Interviewer: The target is a PadR family transcriptional regulator from Prauserella.

Target sequence: MEISQLLKGVLDLAVLAVLSEEDGYGYDVLRRLRQAGLDEVGDASVYGTLRRLYKAGLLASYVVASEEGPHRKYYSVNEQGRARLAESAKTWQTFATTMNSLLGDAR

Starting nanobody, numbered sequentially along its chain: DVQLQESGGGLVQAGGSLRLSCAASGSTLSSLPAGWWRQAPGKEREFVARIYDRDNTKLADSVKGRFTISIDSAENTLALQMNRLKPEDTAVYYCFALKNEAYWGQGTQVTVSS

The predicted pose of the binder on its target:
């Protein structure tokens, strides 16, 4: 089973977690996910997740203009998104504890 | 609409300190994500600091340990205390607040000379 298959269930949580640390634009979020060890996450998945979370009302967006560079669309986790992240993190913790018990710490 | 005005910029020697202030009107800053960005000559605008509330702040790695962000609720102002300034901190500093959309100040120049 590829790690990308595991990610399908938790990519929203991972993107929210990254953005809760610091606002970011799409490529920046992709880079930070990969630096955290999620090497197989693809561009389309990240951008699709950002769009989905924004349309769900969990993210705000804003343009940062630069005189000498591209204008970049940044995403920020709003109050609803922070609440979703906190709730989802608790759900993840319960799920991870259950799975670790079933797997016996991979022993 | 939120209106933001920065003050406190200026020229300072390396190793010195400055305190930037941002007065807000049209909304209460303590109820909004607010922060500071900066843009140096020839560079993209970059994040400096963000505050959600007194106990929830974020600072860029390049300024951690040197800068402190705070809100004065009574004055409805956002502050950035900048210590141990370096020439690399030279930039226009922008206040921002996020209420349904981003609101930006006009910017204040900080120049750090060696």

Designer: Structures and outcomes alike are computed, not measured, with binding changes reflecting how a structure prediction model scores each interface.

Interviewer: What does P33→Q, in the binder's CDR1, do?

Designer: It outperforms the starting design by a wide margin in silico and becomes the running best. Proline has no stable partner, whereas glutamine hydrogen-bonds to S76 on a target strand. Reaching that hydroxyl with a polar side chain seems to outweigh losing the salt bridge between binder R50 and target D23.

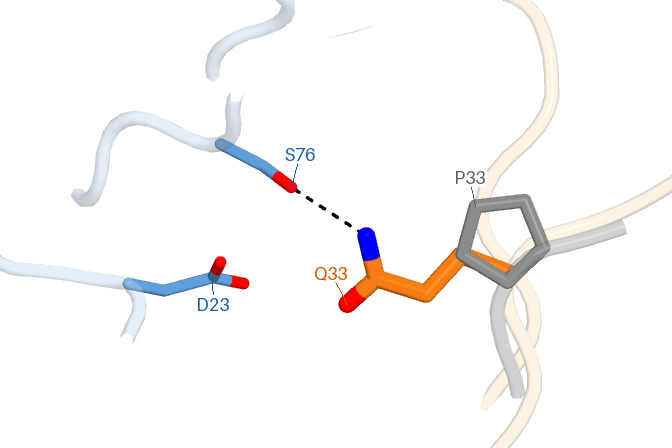
P33→Q near target D23 and S76, with the old side chain gray, the new one orange and target residues blue. Here and below, any dashes link polar atoms that lie close in one sampled model; the text goes by what most predictions agree on, which may be fewer bonds.

Interviewer: With Q33 kept, what about F96→M in CDR3?

Designer: That design is inferior by the score, so F96 stays. Both side chains rest against target Y62, and the bridge from binder R50 to target D23 even returns. A flexible methionine may fill this space less well than a flat, rigid ring.

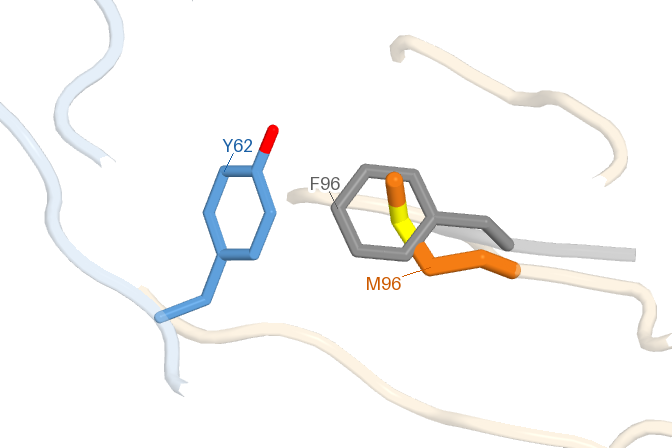
F96→M beside target Y62.

Interviewer: And Y52→I in CDR2?

Designer: The score is essentially unchanged, and the running best keeps tyrosine. Isoleucine lies against R82 on a target helix just as tyrosine does, suggesting that this contact needs neither the ring nor its hydroxyl.

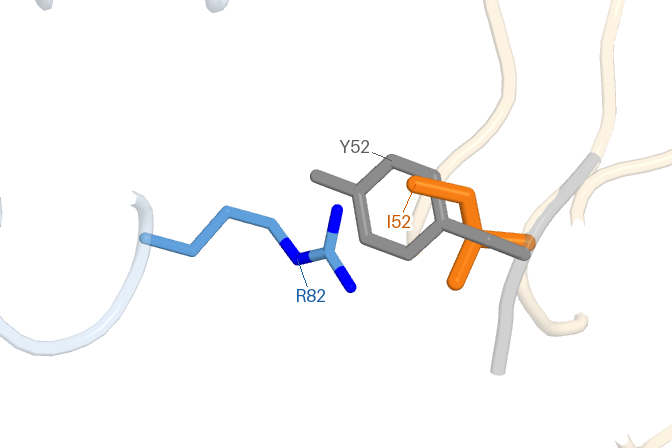
Y52→I beside target R82.

Interviewer: How does F96→S in CDR3 fare?

Designer: It underperforms badly in silico and is dropped. Phenylalanine leans on target Y62, but with serine the binder has no reliable predicted placement. A small polar side chain probably leaves the ring's space unfilled.

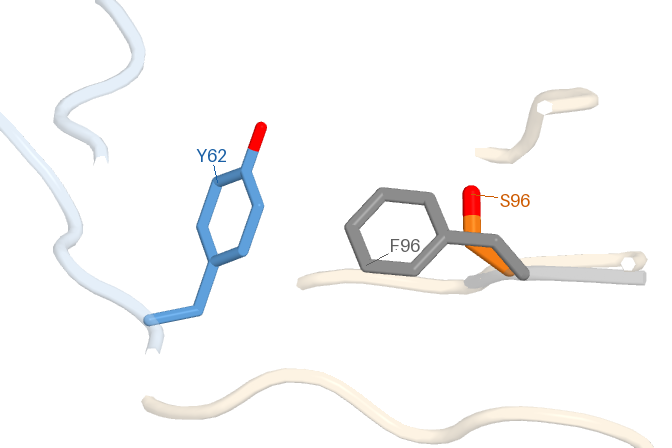
F96→S with target Y62.

Interviewer: What happens with R50→K in CDR2?

Designer: It ties with the running best by the score, so R50 remains. Arginine hydrogen-bonds to the backbone of target S20, while lysine forms a salt bridge with target D23 and a hydrogen bond to target S76. Binder D53 also pairs with target R82 but approaches the like-charged target E79. These gains and costs may cancel.

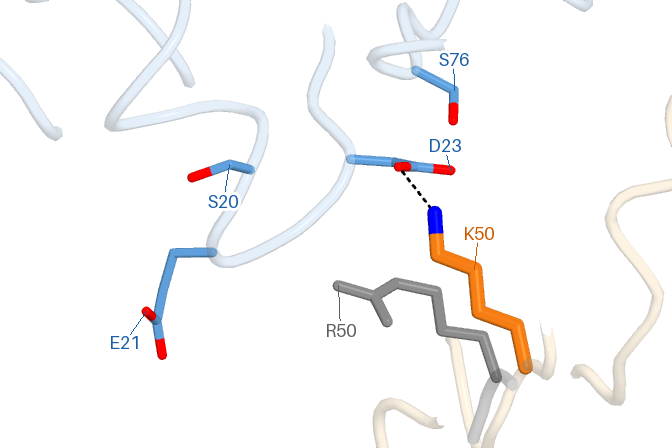
R50→K among target S20, E21, D23 and S76.

Interviewer: What about K58→H in CDR2, combined with F96→L, L98→T and A102→I in CDR3?

Designer: The combination is far inferior by the score, and none of it is kept. In the running best, binder K58 grazes target E21 and E22, while binder F96, L98 and A102 gather around target Y62, with L98 also meeting target A60. The variant cannot be placed with confidence. Reshaping three neighbors of one tyrosine may spoil the fit, but no single mutation can be blamed.

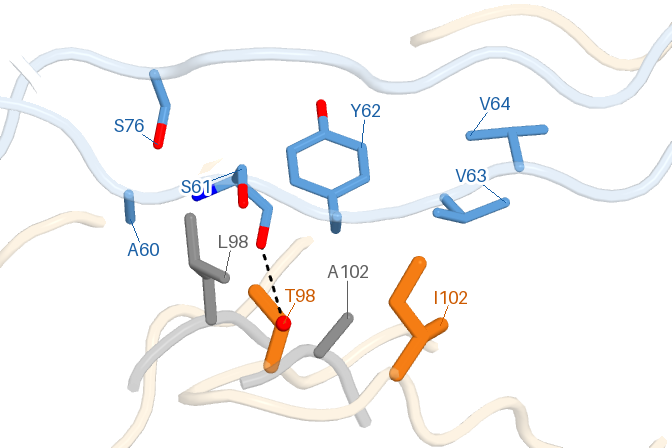
L98→T and A102→I along target A60 to V64 and S76.

Interviewer: And K58→N in CDR2, with F96→W, N100→H and A102→G in CDR3?

Designer: This design is superior by the score, and all four mutations enter the running best. Binder N58 gives up lysine's faint contacts, and W96 keeps the packing against target Y62. Where N100 had no steady partner, H100 lies against target Y54 and hydrogen-bonds to it. G102 loses alanine's contact with target Y62, but both it and H100 form backbone-to-backbone hydrogen bonds with target S61.

The binder shifts, restoring its R50 bridge to target D23 and bonding its W104 to the backbone of target V63. Binder W37, E44 and R45 lose their respective contacts with target Y74, R72 and S66. Pairing with the target strand plausibly drives the gain, though this design alone cannot separate the mutations.

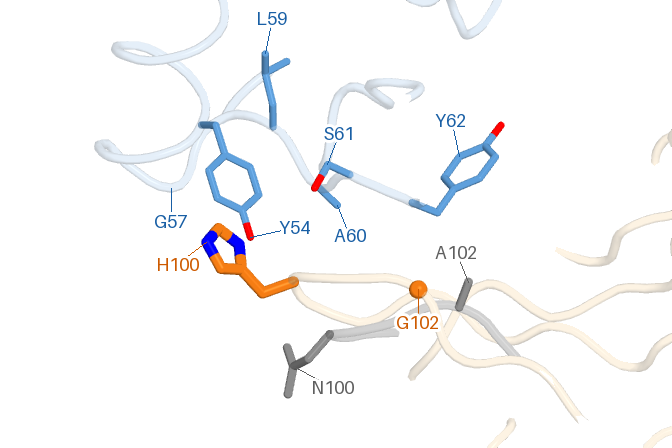
N100→H and A102→G near target Y54, A60, S61 and Y62.

Interviewer: From there, what does G102→Y in CDR3 do?

Designer: It underperforms the running best heavily in silico, so glycine stays. Tyrosine contacts target A60, Y62 and S76 and hydrogen-bonds to S76, but the binder sits differently, without glycine's backbone bond to target S61. The bulky ring apparently cannot fit the earlier arrangement, and its new contacts do not compensate.

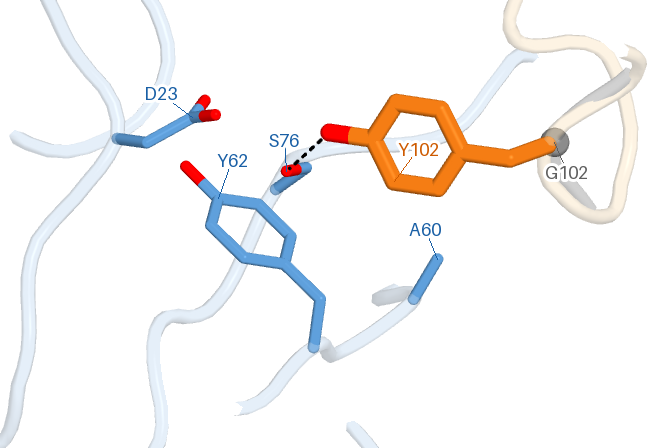
G102→Y with target D23, A60, Y62 and S76, the old binder laid onto the new pose.

Interviewer: What about L98→P in the same loop?

Designer: By the score it is much inferior, and it is set aside. Leucine covers target A60 and Y62, whereas proline yields no dependable binding arrangement. Proline has less reach, lacks a backbone NH and constrains the chain, any of which could disturb CDR3.

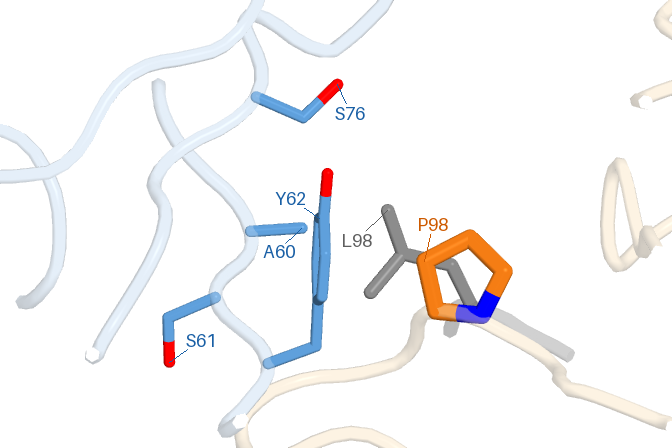
L98→P laid onto the earlier pose, near target A60, S61, Y62 and S76.

Interviewer: How does N56→R in CDR2 compare?

Designer: It comes out level in silico and is not adopted. Asparagine has no lasting contact, and arginine brings a positive charge near target R82. Binder D53 and R54 gain salt bridges to target R82 and E79 respectively, although D53 also nears the negative E79. Added attraction and repulsion appear to balance.

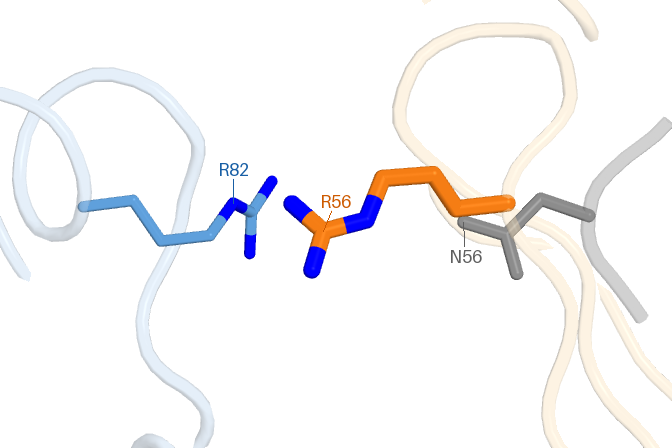
N56→R beside target R82.

Interviewer: And L98→N in CDR3?

Designer: That design is far inferior by the score, leaving L98 in place. Asparagine still touches target Y62 and adds a hydrogen bond to target S76, while binder Y52 gains contact with target R82. However, leucine's packing against target A60 is gone. A polar bond seems a poor substitute for covering this nonpolar patch.

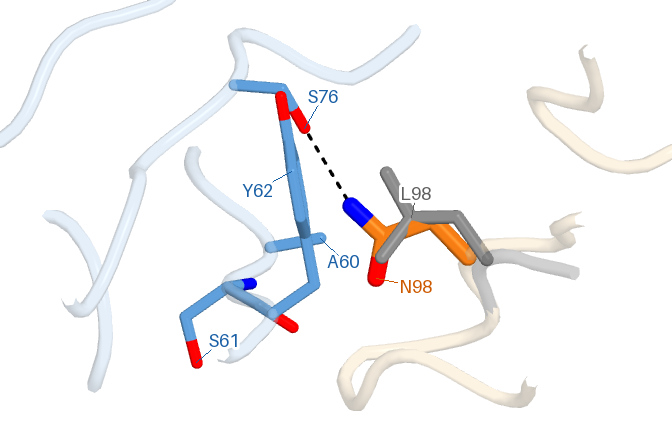
L98→N with target A60, S61, Y62 and S76.

Interviewer: What comes of R50→I in CDR2, plus L98→M, E101→D and G102→V in CDR3?

Designer: Together they underperform severely in silico, and all are discarded. In the running best, binder R50 pairs with target D23, L98 covers target A60 and Y62, E101 brushes target Y54 and S61, and G102 bonds to target S61. The variant's placement is too uncertain to read contacts from. Lost charge or crowding by valine could contribute, but their effects are not separated.

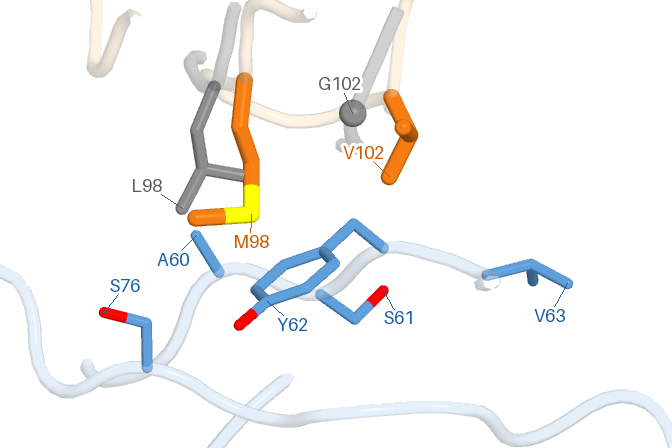
L98→M and G102→V laid onto the earlier pose, by target A60 to V63 and S76.

Interviewer: What about L98→I alone?

Designer: It is inferior by the score, so leucine is retained. Isoleucine keeps the contact with target Y62 but misses target A60. It costs less than asparagine, which suggests that nonpolar character helps, while leucine's branching farther from the backbone lets it reach both residues.

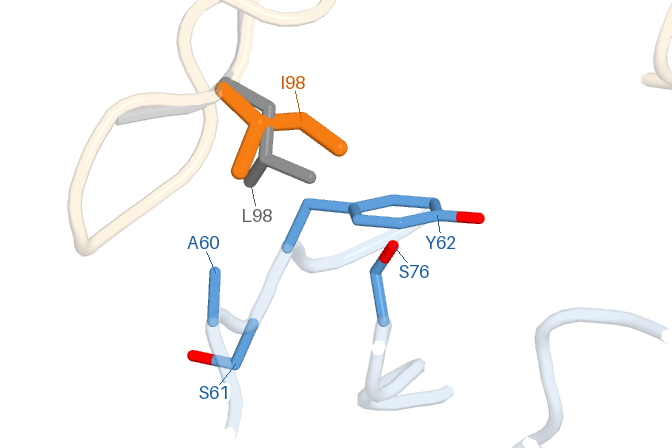
L98→I beside target A60, S61, Y62 and S76.

Interviewer: And R50→F in CDR2, with W96→Y, L98→F and H100→Y in CDR3?

Designer: This set greatly underperforms in silico and is not carried forward. It alters the binder's salt bridge to target D23, its packing around target A60 and Y62, and the histidine that meets target Y54 and S61. No trustworthy pose emerges, so contacts cannot show which mutation is responsible.

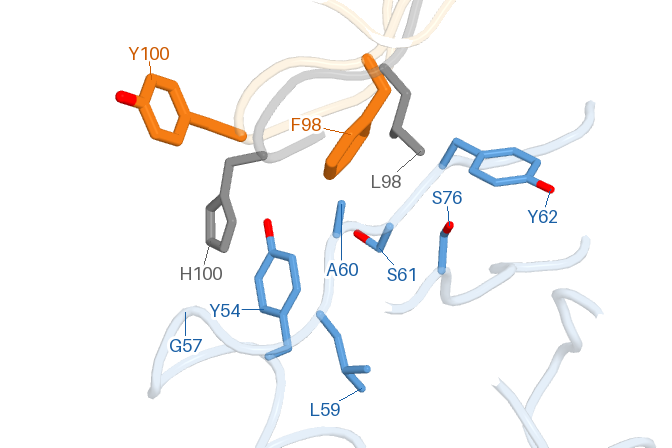
H100→Y and L98→F laid onto the earlier pose, near target Y54, A60, S61 and Y62.

Interviewer: How does G102→I in CDR3 do?

Designer: The score puts it far below the running best, which keeps G102. Glycine bonds to the backbone of target S61, but with isoleucine the prediction finds no convincing placement. A side chain that branches next to the backbone may keep the two chains apart.

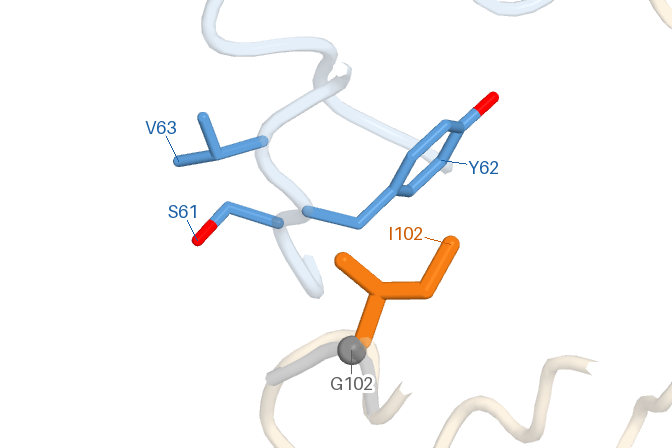
G102→I laid onto the earlier pose, beside target S61, Y62 and V63.

Interviewer: What about Q33→S in CDR1, with W96→F, K99→W and G102→K in CDR3?

Designer: It is inferior by a large margin in silico, and the running best stands. Beforehand, binder Q33 bonds to target S76, W96 rests on target Y62, K99 skims target A60 and G102 pairs with target S61. Afterward, the binder's position is unresolved. Shortening residue 33 and replacing the glycine are plausible causes, though neither is isolated.

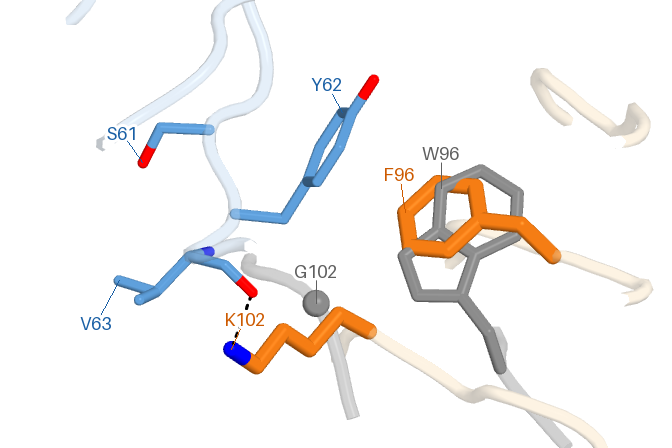
G102→K and W96→F with target S61, Y62 and V63.

Interviewer: And G102→A, which restores the starting residue?

Designer: It underperforms sharply in silico, so glycine remains. Alanine touches target Y62, but the backbone bond to target S61 disappears and the binder shifts. Binder L98 loses target A60, and H100 loses target Y54. New contacts from binder Q33, W37 and E44 to target V77, Y74 and R72, respectively, do not make up for it. In this version of the loop, even a methyl group seems to prevent the close backbone approach.

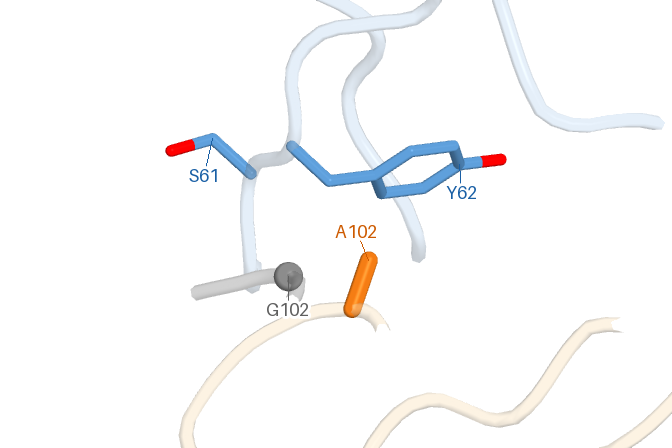
G102→A beside target S61 and Y62.

Interviewer: What does W96→Y in CDR3 do alone?

Designer: It outperforms the running best in silico and takes its place. Tryptophan lies against target Y62, whereas tyrosine only grazes target D23. The gains appear elsewhere: binder Q33 hydrogen-bonds to target D23, W37 meets target Y74, and Y52 meets target R82. The smaller ring may let its neighbors settle closer. Its earlier appearance among three other mutations concealed this benefit.

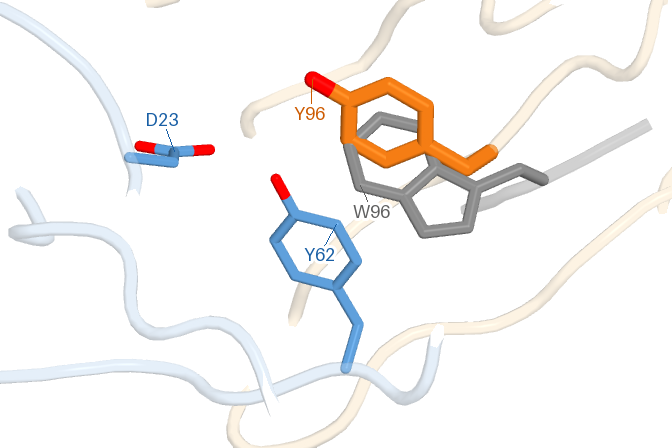
W96→Y with target D23 and Y62.

Interviewer: Which design is best overall?

Designer: That one, carrying P33→Q, K58→N, F96→Y, N100→H and A102→G relative to the start. It is far superior to the starting design by the score, and its predicted interface is moderately confident.

Its sequence is: DVQLQESGGGLVQAGGSLRLSCAASGSTLSSLQAGWWRQAPGKEREFVARIYDRDNTNLADSVKGRFTISIDSAENTLALQMNRLKPEDTAVYYCYALKHEGYWGQGTQVTVSS

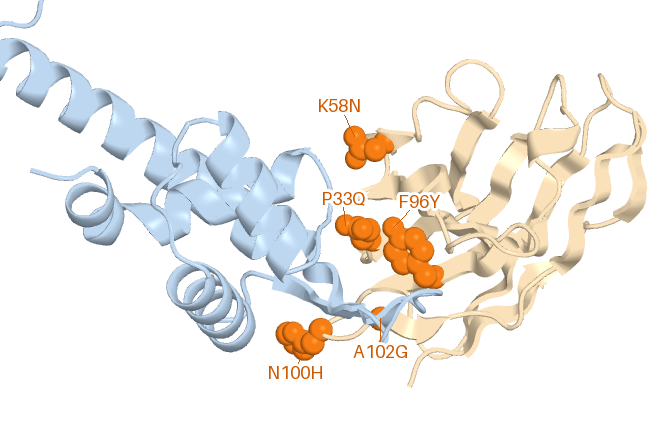
The whole final complex, with the target pale blue, the binder pale orange and side chains that differ from the start as orange spheres.

Interviewer: What does this target want from a binder?

Designer: The predictions favor a close fit along the target strand from A60 to V64. Binder H100 and G102 pair with the backbone of target S61, with glycine strongly preferred at 102. Leucine at binder position 98 covers target A60 and Y62. The binder's framework residues W37, R45 and W104 extend the packing around target Y62 and V64, though they are never varied.

Beside that strand, the predictions favor glutamine at binder position 33, bonding to target D23 and S76, and an aromatic ring at 96, with tyrosine ahead of tryptophan. CDR2 looks more tolerant: arginine or lysine serves at 50 near target D23, and tyrosine or isoleucine at 52 against target R82.

They disfavor adding a side chain at binder position 102, putting proline, asparagine or even isoleucine at 98, and replacing the ring at 96 with methionine or serine. Extra salt bridges near target E79 and R82, accompanied by like-charge neighbors, bring no clear predicted gain on their own.